# Reading a minibinder's interface with a Chitinophaga response regulator

The surface this binder covers, on a response regulator from Chitinophaga, is made of two helices and a loop. One helix displays acidic side chains beside an isoleucine. The loop offers exposed backbone and leads into the other helix, which presents a methionine. The binder is a helical miniprotein of 67 residues.

Target sequence: MSNRPKIFLFADDDPEDQEILEDAIKAIDPEIKLHMVHNGQQAIEYLESCSDPDLPCFIILDYKMPVFNAVEVLERIHYHPRLHPIPKVVWSTSNQPEHVKLCLQKGALEYFVKPMQMSELAEIARRMLDLCENALDKRPQ

Starting binder sequence: SETEEERIGKEQIIASLKRYVARKGLTSLSPDEVEAIARRELAGKSADQLTISLLFRLIRIIKEAAQ

Co-folded model of the target and the binder:
Amino acid sequence: MSNRPKIFLFADDDPEDQEILEDAIKAIDPEIKLHMVHNGQQAIEYLESCSDPDLPCFIILDYKMPVFNAVEVLERIHYHPRLHPIPKVVWSTSNQPEHVKLCLQKGALEYFVKPMQMSELAEIARRMLDLCENALDKRPQ
Amino acid sequence: SETEEERIGKEQIIASLKRYVARKGLTSLSPDEVEAIARRELAGKSADQLTISLLFRLIRIIKEAAQ
């Protein structure tokens, strides 16, 4: 308990996208653990099964997933008092303004478009880590 | 000549490939061999060509070389 593990929940149905973002995150902070799921249903089942000390400190959602998309997951989290405070972001190939607006309205801190360039990937990973650290710094101790 | 941005991006790709090889247990290739393969393919690439697609193409080349 003296060292709280930083666990990121990462929901994405594309294993290559999961692998490359994990690599980019761990290149910056190798102590981050990522729990990988492959659809929105698995994300909700994982979150609901966690005890409070085992909850992830950060959630990354692909927008387009089988069963539930990111908006549907965000809505379920919104109405769940244990889960609502967890910082969450969307990571998606889509840049449609309607998708961005809906995700932000439903509680996503930020919406990232999946990059083409390796340098952009590194910047996204850094930003996700900064968002997580900012949220942890603001939690009551 | 190679810009600093190109150099940094190429080193990022090489580091990603070495981590991939270590993570997947591709023991038939040394880190030096992975780097040599990568540098051959990265030669002459500009910064805008240092893409995630290029990384995955290099991963395929490394996997074939390891067989």

Every structure and outcome here is computed, so a model's assessment of the interface, rather than an experiment, settles each answer.

Each mutant is made from the baseline, the best design so far, and compared with it. Residues belong to the binder unless identified as the target's.

At the start, the binder's first helix sets Ser16, Arg19, Arg23 and Lys24 against the target's acidic pair, Glu19 and Asp23. Ile13, with Ile52, Leu55 and Phe56 of the third helix, covers the hydrophobic surface around target Ile20 and Met118.

## The acidic helix and the neighboring loop

Does Arg19Tyr/Leu55Trp strengthen the binder's hold on the target?

Prediction: No, modelled binding gets much weaker. In the baseline, Arg19 forms a salt bridge with target Asp23, while Leu55 rests against target Ile20 and Met118. Tyrosine removes a charge and tryptophan may crowd the hydrophobic patch, but the mutant cannot be placed reliably, so both explanations are inferences.

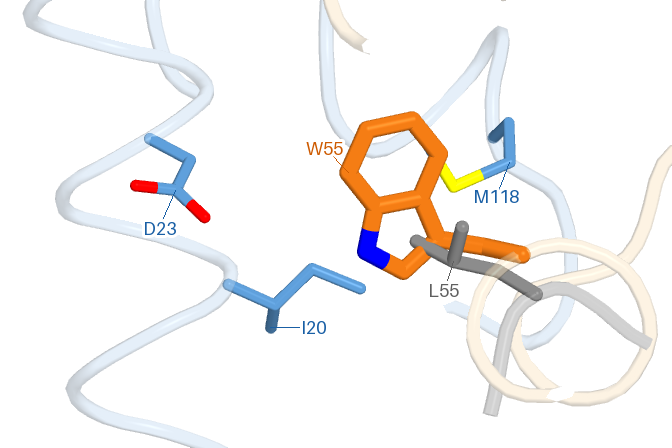
Leu55Trp is shown with the old side chain in gray, the new one in orange, and target Ile20, Asp23 and Met118 in blue. Here and below, any dashes link polar atoms that lie close in one sampled model; the text counts only contacts that most of the models share.

Is Arg19His/Arg23Asn predicted to improve on the baseline?

Prediction: No, it is a large step backward. Both arginines pair with target Asp23, and Arg23 also reaches target Glu19. With shorter, largely neutral replacements, no dependable arrangement of the complex emerges. This suggests that the acidic helix favors long, positively charged partners.

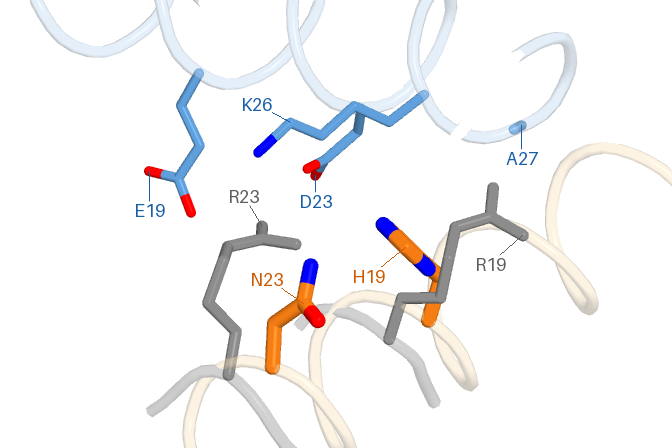
Arg19His/Arg23Asn appears beside target Glu19, Asp23, Lys26 and Ala27.

What does Lys24Tyr/Ile52Phe do to the interaction?

Prediction: It loosens the computed interaction greatly. Lys24 bridges to target Glu19, while Ile52 nestles against target Pro115 through Met118 and Leu121, making a backbone hydrogen bond with target Met116. The mutant's position is uncertain. Either the lost charge or a ring too bulky for the loop could be responsible.

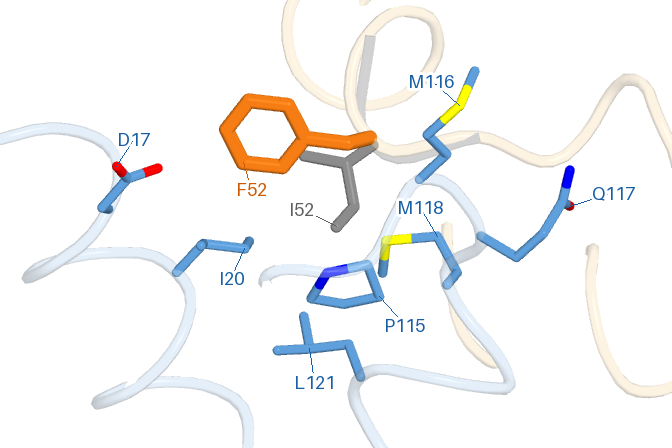
Ile52Phe is overlaid on the baseline pose, near target Ile20, Pro115, Met116 and Met118.

How does Leu50Tyr/Ile52Trp compare with the baseline in affinity?

Prediction: Its expected affinity falls far short. Leu50, in a binder loop, and Ile52 make backbone hydrogen bonds with target Met118 and Met116, respectively. Such bonds require the chains to approach closely. Two large aromatic groups may prevent that, although the model gives no trustworthy complex to inspect.

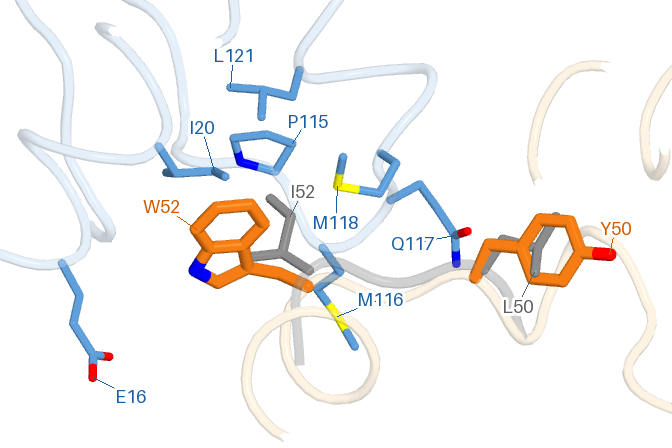
Leu50Tyr/Ile52Trp is overlaid on the baseline pose, beside target Ile20 and Pro115 through Met118.

In which direction does Ser16Glu/Lys24Pro push binding?

Prediction: Sharply downward, with no convincing placement on the target. Ser16 hydrogen bonds to target Asp23, which a glutamate would probably repel. Proline cannot replace the salt bridge from Lys24 to target Glu19, and it may also distort the first helix.

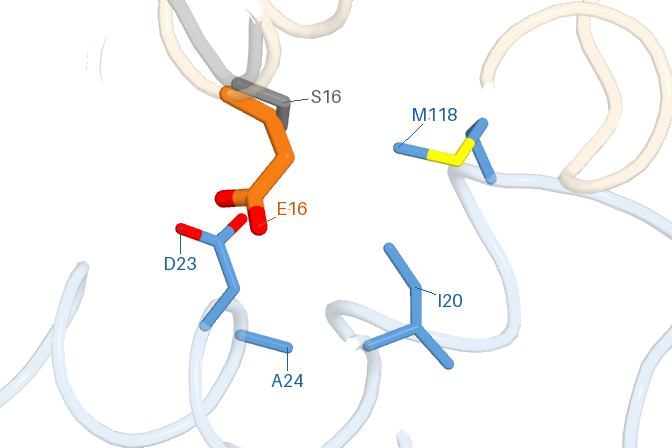
Ser16Glu is overlaid on the baseline pose, with target Ile20, Asp23, Ala24 and Met118.

## The surface around target Met118

How is binding affected by Ile8Glu/Gln12Leu?

Prediction: Positively, and both substitutions are carried into a new baseline. On the first helix, Ile8 has no consistent partner and Gln12 only grazes the target. Glu8 now lies against target Ala122 and forms a salt bridge with target Arg126, while Leu12 meets target Ala24 and Met118. A new charge pair and added hydrophobic burial plausibly both help, though their shares cannot be separated.

Elsewhere, Glu5 gains a hydrogen bond to target Ser119. Some contacts lapse, including Tyr20 against target Glu19 and the backbone hydrogen bond between Asp48 and target Gln117.

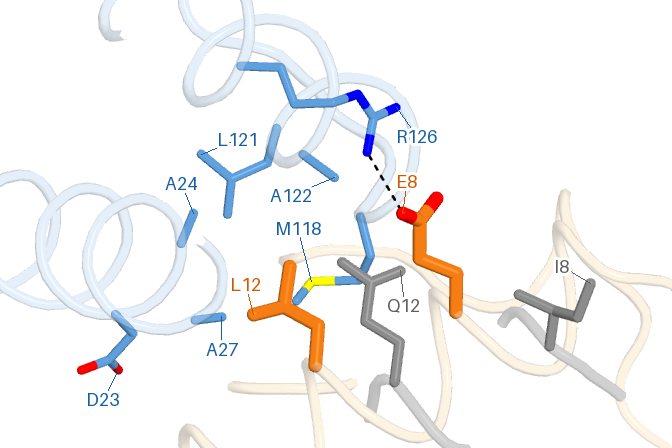
Ile8Glu/Gln12Leu is shown with target Ala24, Met118, Leu121, Ala122 and Arg126.

Does Glu8Gln/Gly9Met give the binder a firmer grip?

Prediction: No, computed binding is much weaker. Neutral Gln8 loses the contacts with target Ala122 and Arg126. Met9 reaches target Met118, Ser119 and Ala122, where glycine offers almost nothing, yet Glu5 parts from target Ser119 and Leu12 from target Ala24. The added bulk may shift the helix.

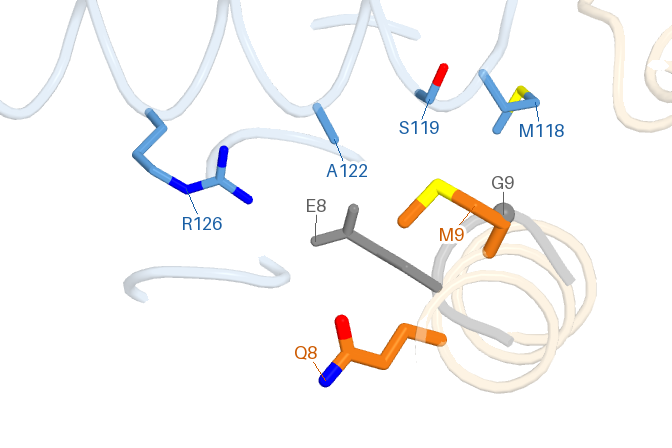
Glu8Gln/Gly9Met appears beside target Met118, Ser119, Ala122 and Arg126.

Is Asp48His/Ile52Val expected to be an improvement?

Prediction: No, it is roughly equal, and the baseline is kept. His48, in the binder loop, recovers the backbone hydrogen bond to target Gln117. Val52 loses touch with target Pro115 but keeps target Ile20 and Met116, including the backbone bond. A compact, branched side chain seems tolerable here.

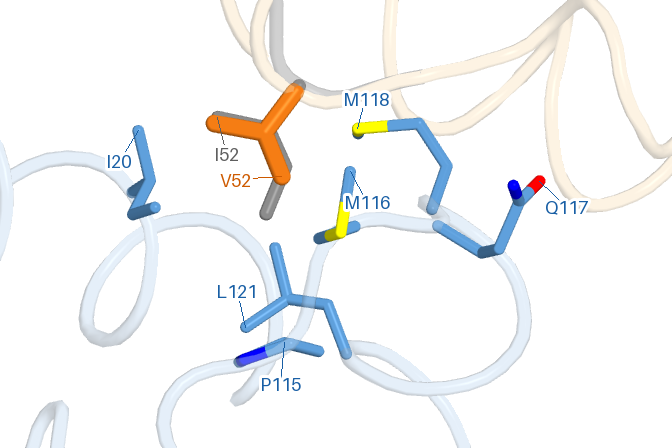
Ile52Val is shown with target Ile20, Pro115 through Met118, and Leu121.

What happens to the interaction with Leu12Gln/Arg23Gln?

Prediction: It loosens severely, and the model cannot settle on a bound arrangement. Glutamine puts a polar group where Leu12 covers target Ala24 and Met118, and removes the charge that Arg23 offers target Glu19 and Asp23. Two separate parts of the interface probably suffer together.

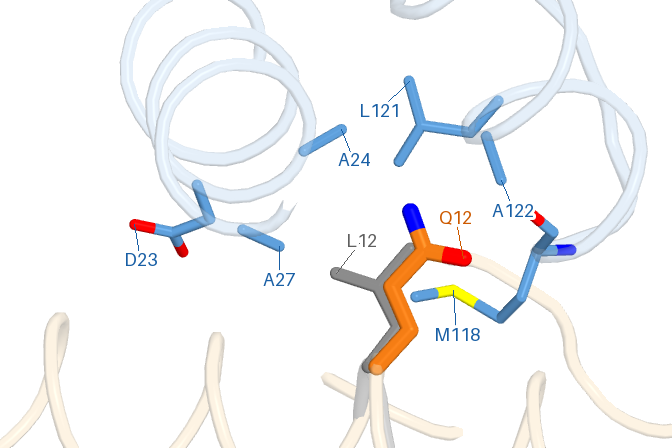
Leu12Gln is overlaid on the baseline pose, near target Ala24, Met118, Leu121 and Ala122.

How does the affinity of Ile13Leu/Asp48Glu compare with the baseline's?

Prediction: It falls far short. Leu13 touches target Met118 just as isoleucine does, Glu48 gains a backbone hydrogen bond to target Gln117, and Ile52 adds packing. Farther away, Glu5 loses target Ser119 and Glu8 loses its bridge to target Arg126. Those losses may matter, since the local contacts do not explain the drop.

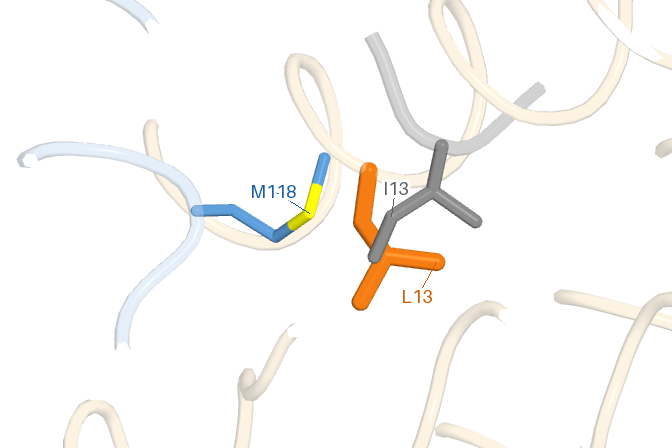
Ile13Leu appears next to target Met118.

## Along the binder's first helix

Which way does Glu5Lys/Lys24Arg move binding?

Prediction: Upward, and both substitutions join the baseline. Lys5 stays against target Ser119, though without the glutamate's hydrogen bond. Lys24 has no steady partner in the outgoing baseline, whereas Arg24 forms a salt bridge with target Glu19. Arginine's reach may help, as may extra positive charge near an acidic target, but neither substitution is tested alone.

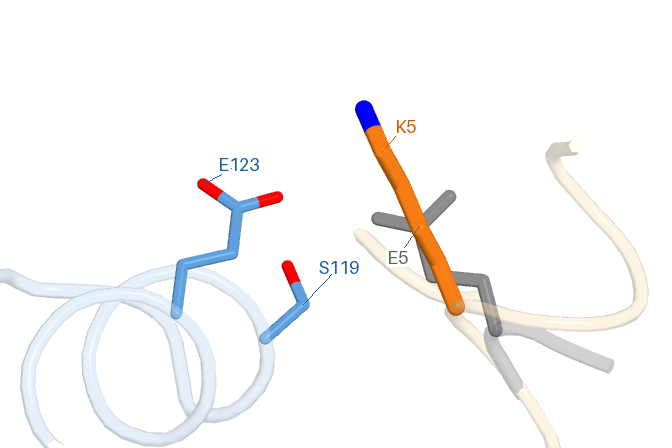
Glu5Lys is shown with target Ser119 and Glu123.

How does Leu12Phe/Arg24Lys affect binding?

Prediction: Very negatively. Leu12 in this baseline fits among target Ala24, Met118, Leu121 and Ala122, and phenylalanine keeps only the first two. Lys5 and Glu8 also lose their contacts. Because Lys24 preserves the bridge to target Glu19, a ring nudging the helix aside is the likelier, though unproven, cause.

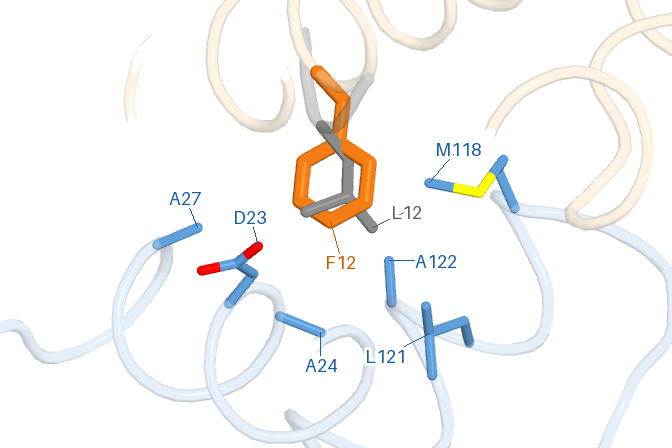
Leu12Phe appears among target Ala24, Met118, Leu121 and Ala122.

## The patch around target Ile20

What does Ser16Arg/Phe56Glu do to the interaction?

Prediction: It loosens the modelled interaction greatly. Arg16 exchanges serine's hydrogen bond for salt bridges with target Glu16, Glu19 and Asp23. However, Glu56 loses the packing of Phe56 against target Glu16 and Ile20, and Ile52 also leaves target Ile20. New charge pairs apparently cannot rescue a mutant that swaps hydrophobic cover for an acid.

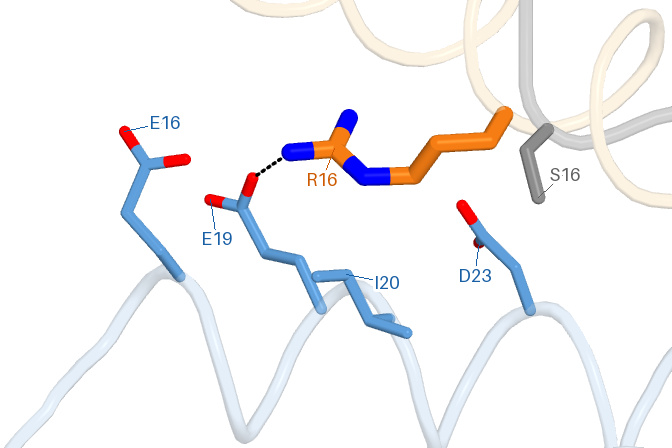
Ser16Arg is shown with target Glu16, Glu19, Ile20 and Asp23.

Where does Glu8Asp/Phe56Leu stand against the baseline in affinity?

Prediction: Far below it. Both substitutions keep the general chemistry but reduce size. Asp8 loses target Ala122 and Arg126, while Leu56 retains target Glu16 and loses target Ile20. Lys5 also leaves target Ser119. Reach may matter at both substituted positions.

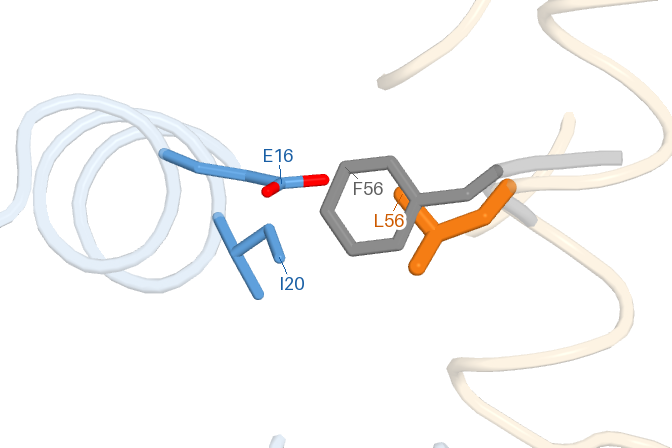
Phe56Leu appears beside target Glu16 and Ile20.

In which direction does Ile13Glu/Ile52Tyr shift binding?

Prediction: Steeply downward, leaving the binder's placement unresolved. Glutamate brings a charge to where Ile13 meets target Met118, and tyrosine brings a ring to where Ile52 fits against target Ile20, Pro115 and Met116. Every aromatic tried at position 52 accompanies a large loss, which suggests limited room, although each comes with another substitution.

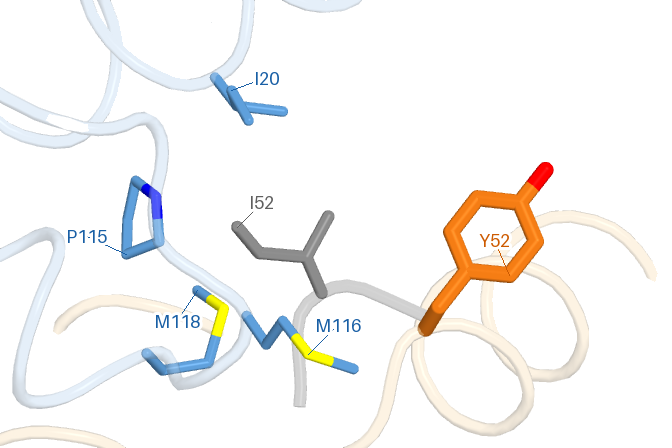
Ile52Tyr is overlaid on the baseline pose, with target Ile20, Pro115, Met116 and Met118.

## Across the two target helices

What effect does Glu8Ile/Leu12Gln have on binding?

Prediction: A strongly negative one. Restoring these starting residues removes the bridge to target Arg126 and reduces the leucine's snug fit to a glancing contact with target Ala122. Ile52 gains packing and Arg19 pairs with target Asp23, apparently without compensating. The reversal supports the value of Glu8 and Leu12 as a pair.

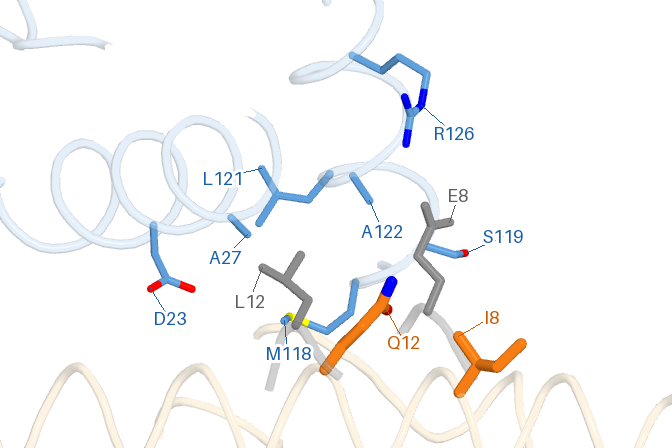
Glu8Ile/Leu12Gln is shown with target Met118, Leu121, Ala122 and Arg126.

Does Arg19Glu/Leu55Gln strengthen the hold on the target?

Prediction: No, expected binding is far weaker, and no reliable complex is found. Arg19 lies against target Asp23 and Lys26, so reversing its charge might relieve repulsion from the lysine only to create it with the aspartate. Gln55 meanwhile puts a polar amide where leucine covers target Met118.

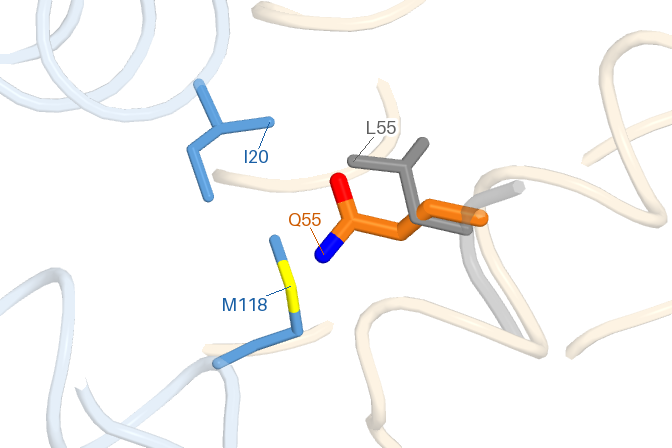
Leu55Gln is overlaid on the baseline pose, beside target Ile20 and Met118.

Is Glu8Asp/Ser16Ala predicted to improve on the baseline?

Prediction: No, it is a long step backward. Asp8 again fails to engage target Ala122 and Arg126, probably because it is a carbon shorter than glutamate. Ala16 lacks the hydroxyl that bonds to target Asp23 and only brushes that residue. Either loss could contribute.

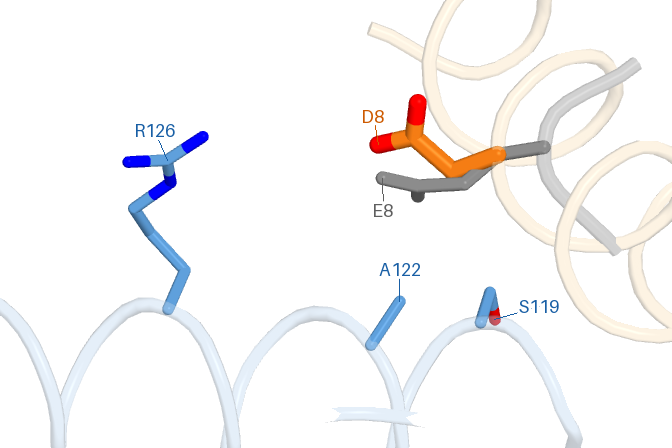
Glu8Asp appears with target Ser119, Ala122 and Arg126.

## The whole interface

The best design is Glu5Lys/Ile8Glu/Gln12Leu/Lys24Arg. It is predicted to be far better than the start, and its interface is modelled with confidence.

Final binder sequence: SETEKEREGKELIIASLKRYVARRGLTSLSPDEVEAIARRELAGKSADQLTISLLFRLIRIIKEAAQ

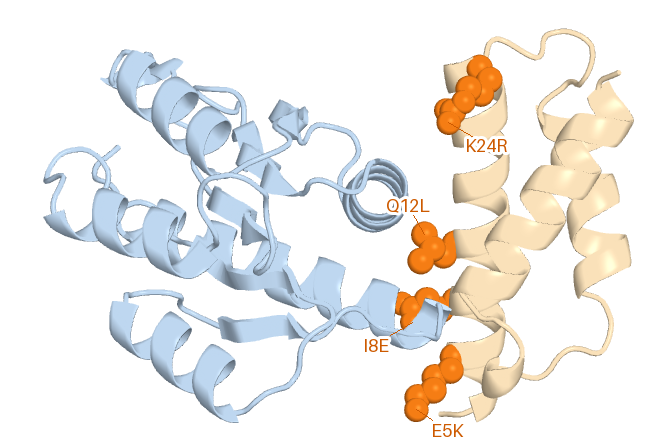
The final complex shows the target in pale blue and the binder in pale orange, with side chains that differ from the start as orange spheres.

The predictions favor a closely fitted hydrophobic center over target Ile20 and Met118: leucine at binder positions 12 and 55, isoleucine at 13, phenylalanine at 56, and a compact branched residue at 52. They also keep the backbone hydrogen bonds from positions 50 and 52 to target Met118 and Met116.

Around that center, they favor polar side chains of the right length: Glu8 for target Arg126, Ser16 for target Asp23, and arginines at 19, 23 and 24 along the target's acidic helix, with Lys5 resting on target Ser119.

Because the substitutions come in pairs, these individual preferences remain inferences. With that caution, the predictions argue against aromatic rings at 12 or 52, polar or charged residues in the hydrophobic center, shortening or neutralizing Glu8, and removing the positive charges that face target Glu19 and Asp23.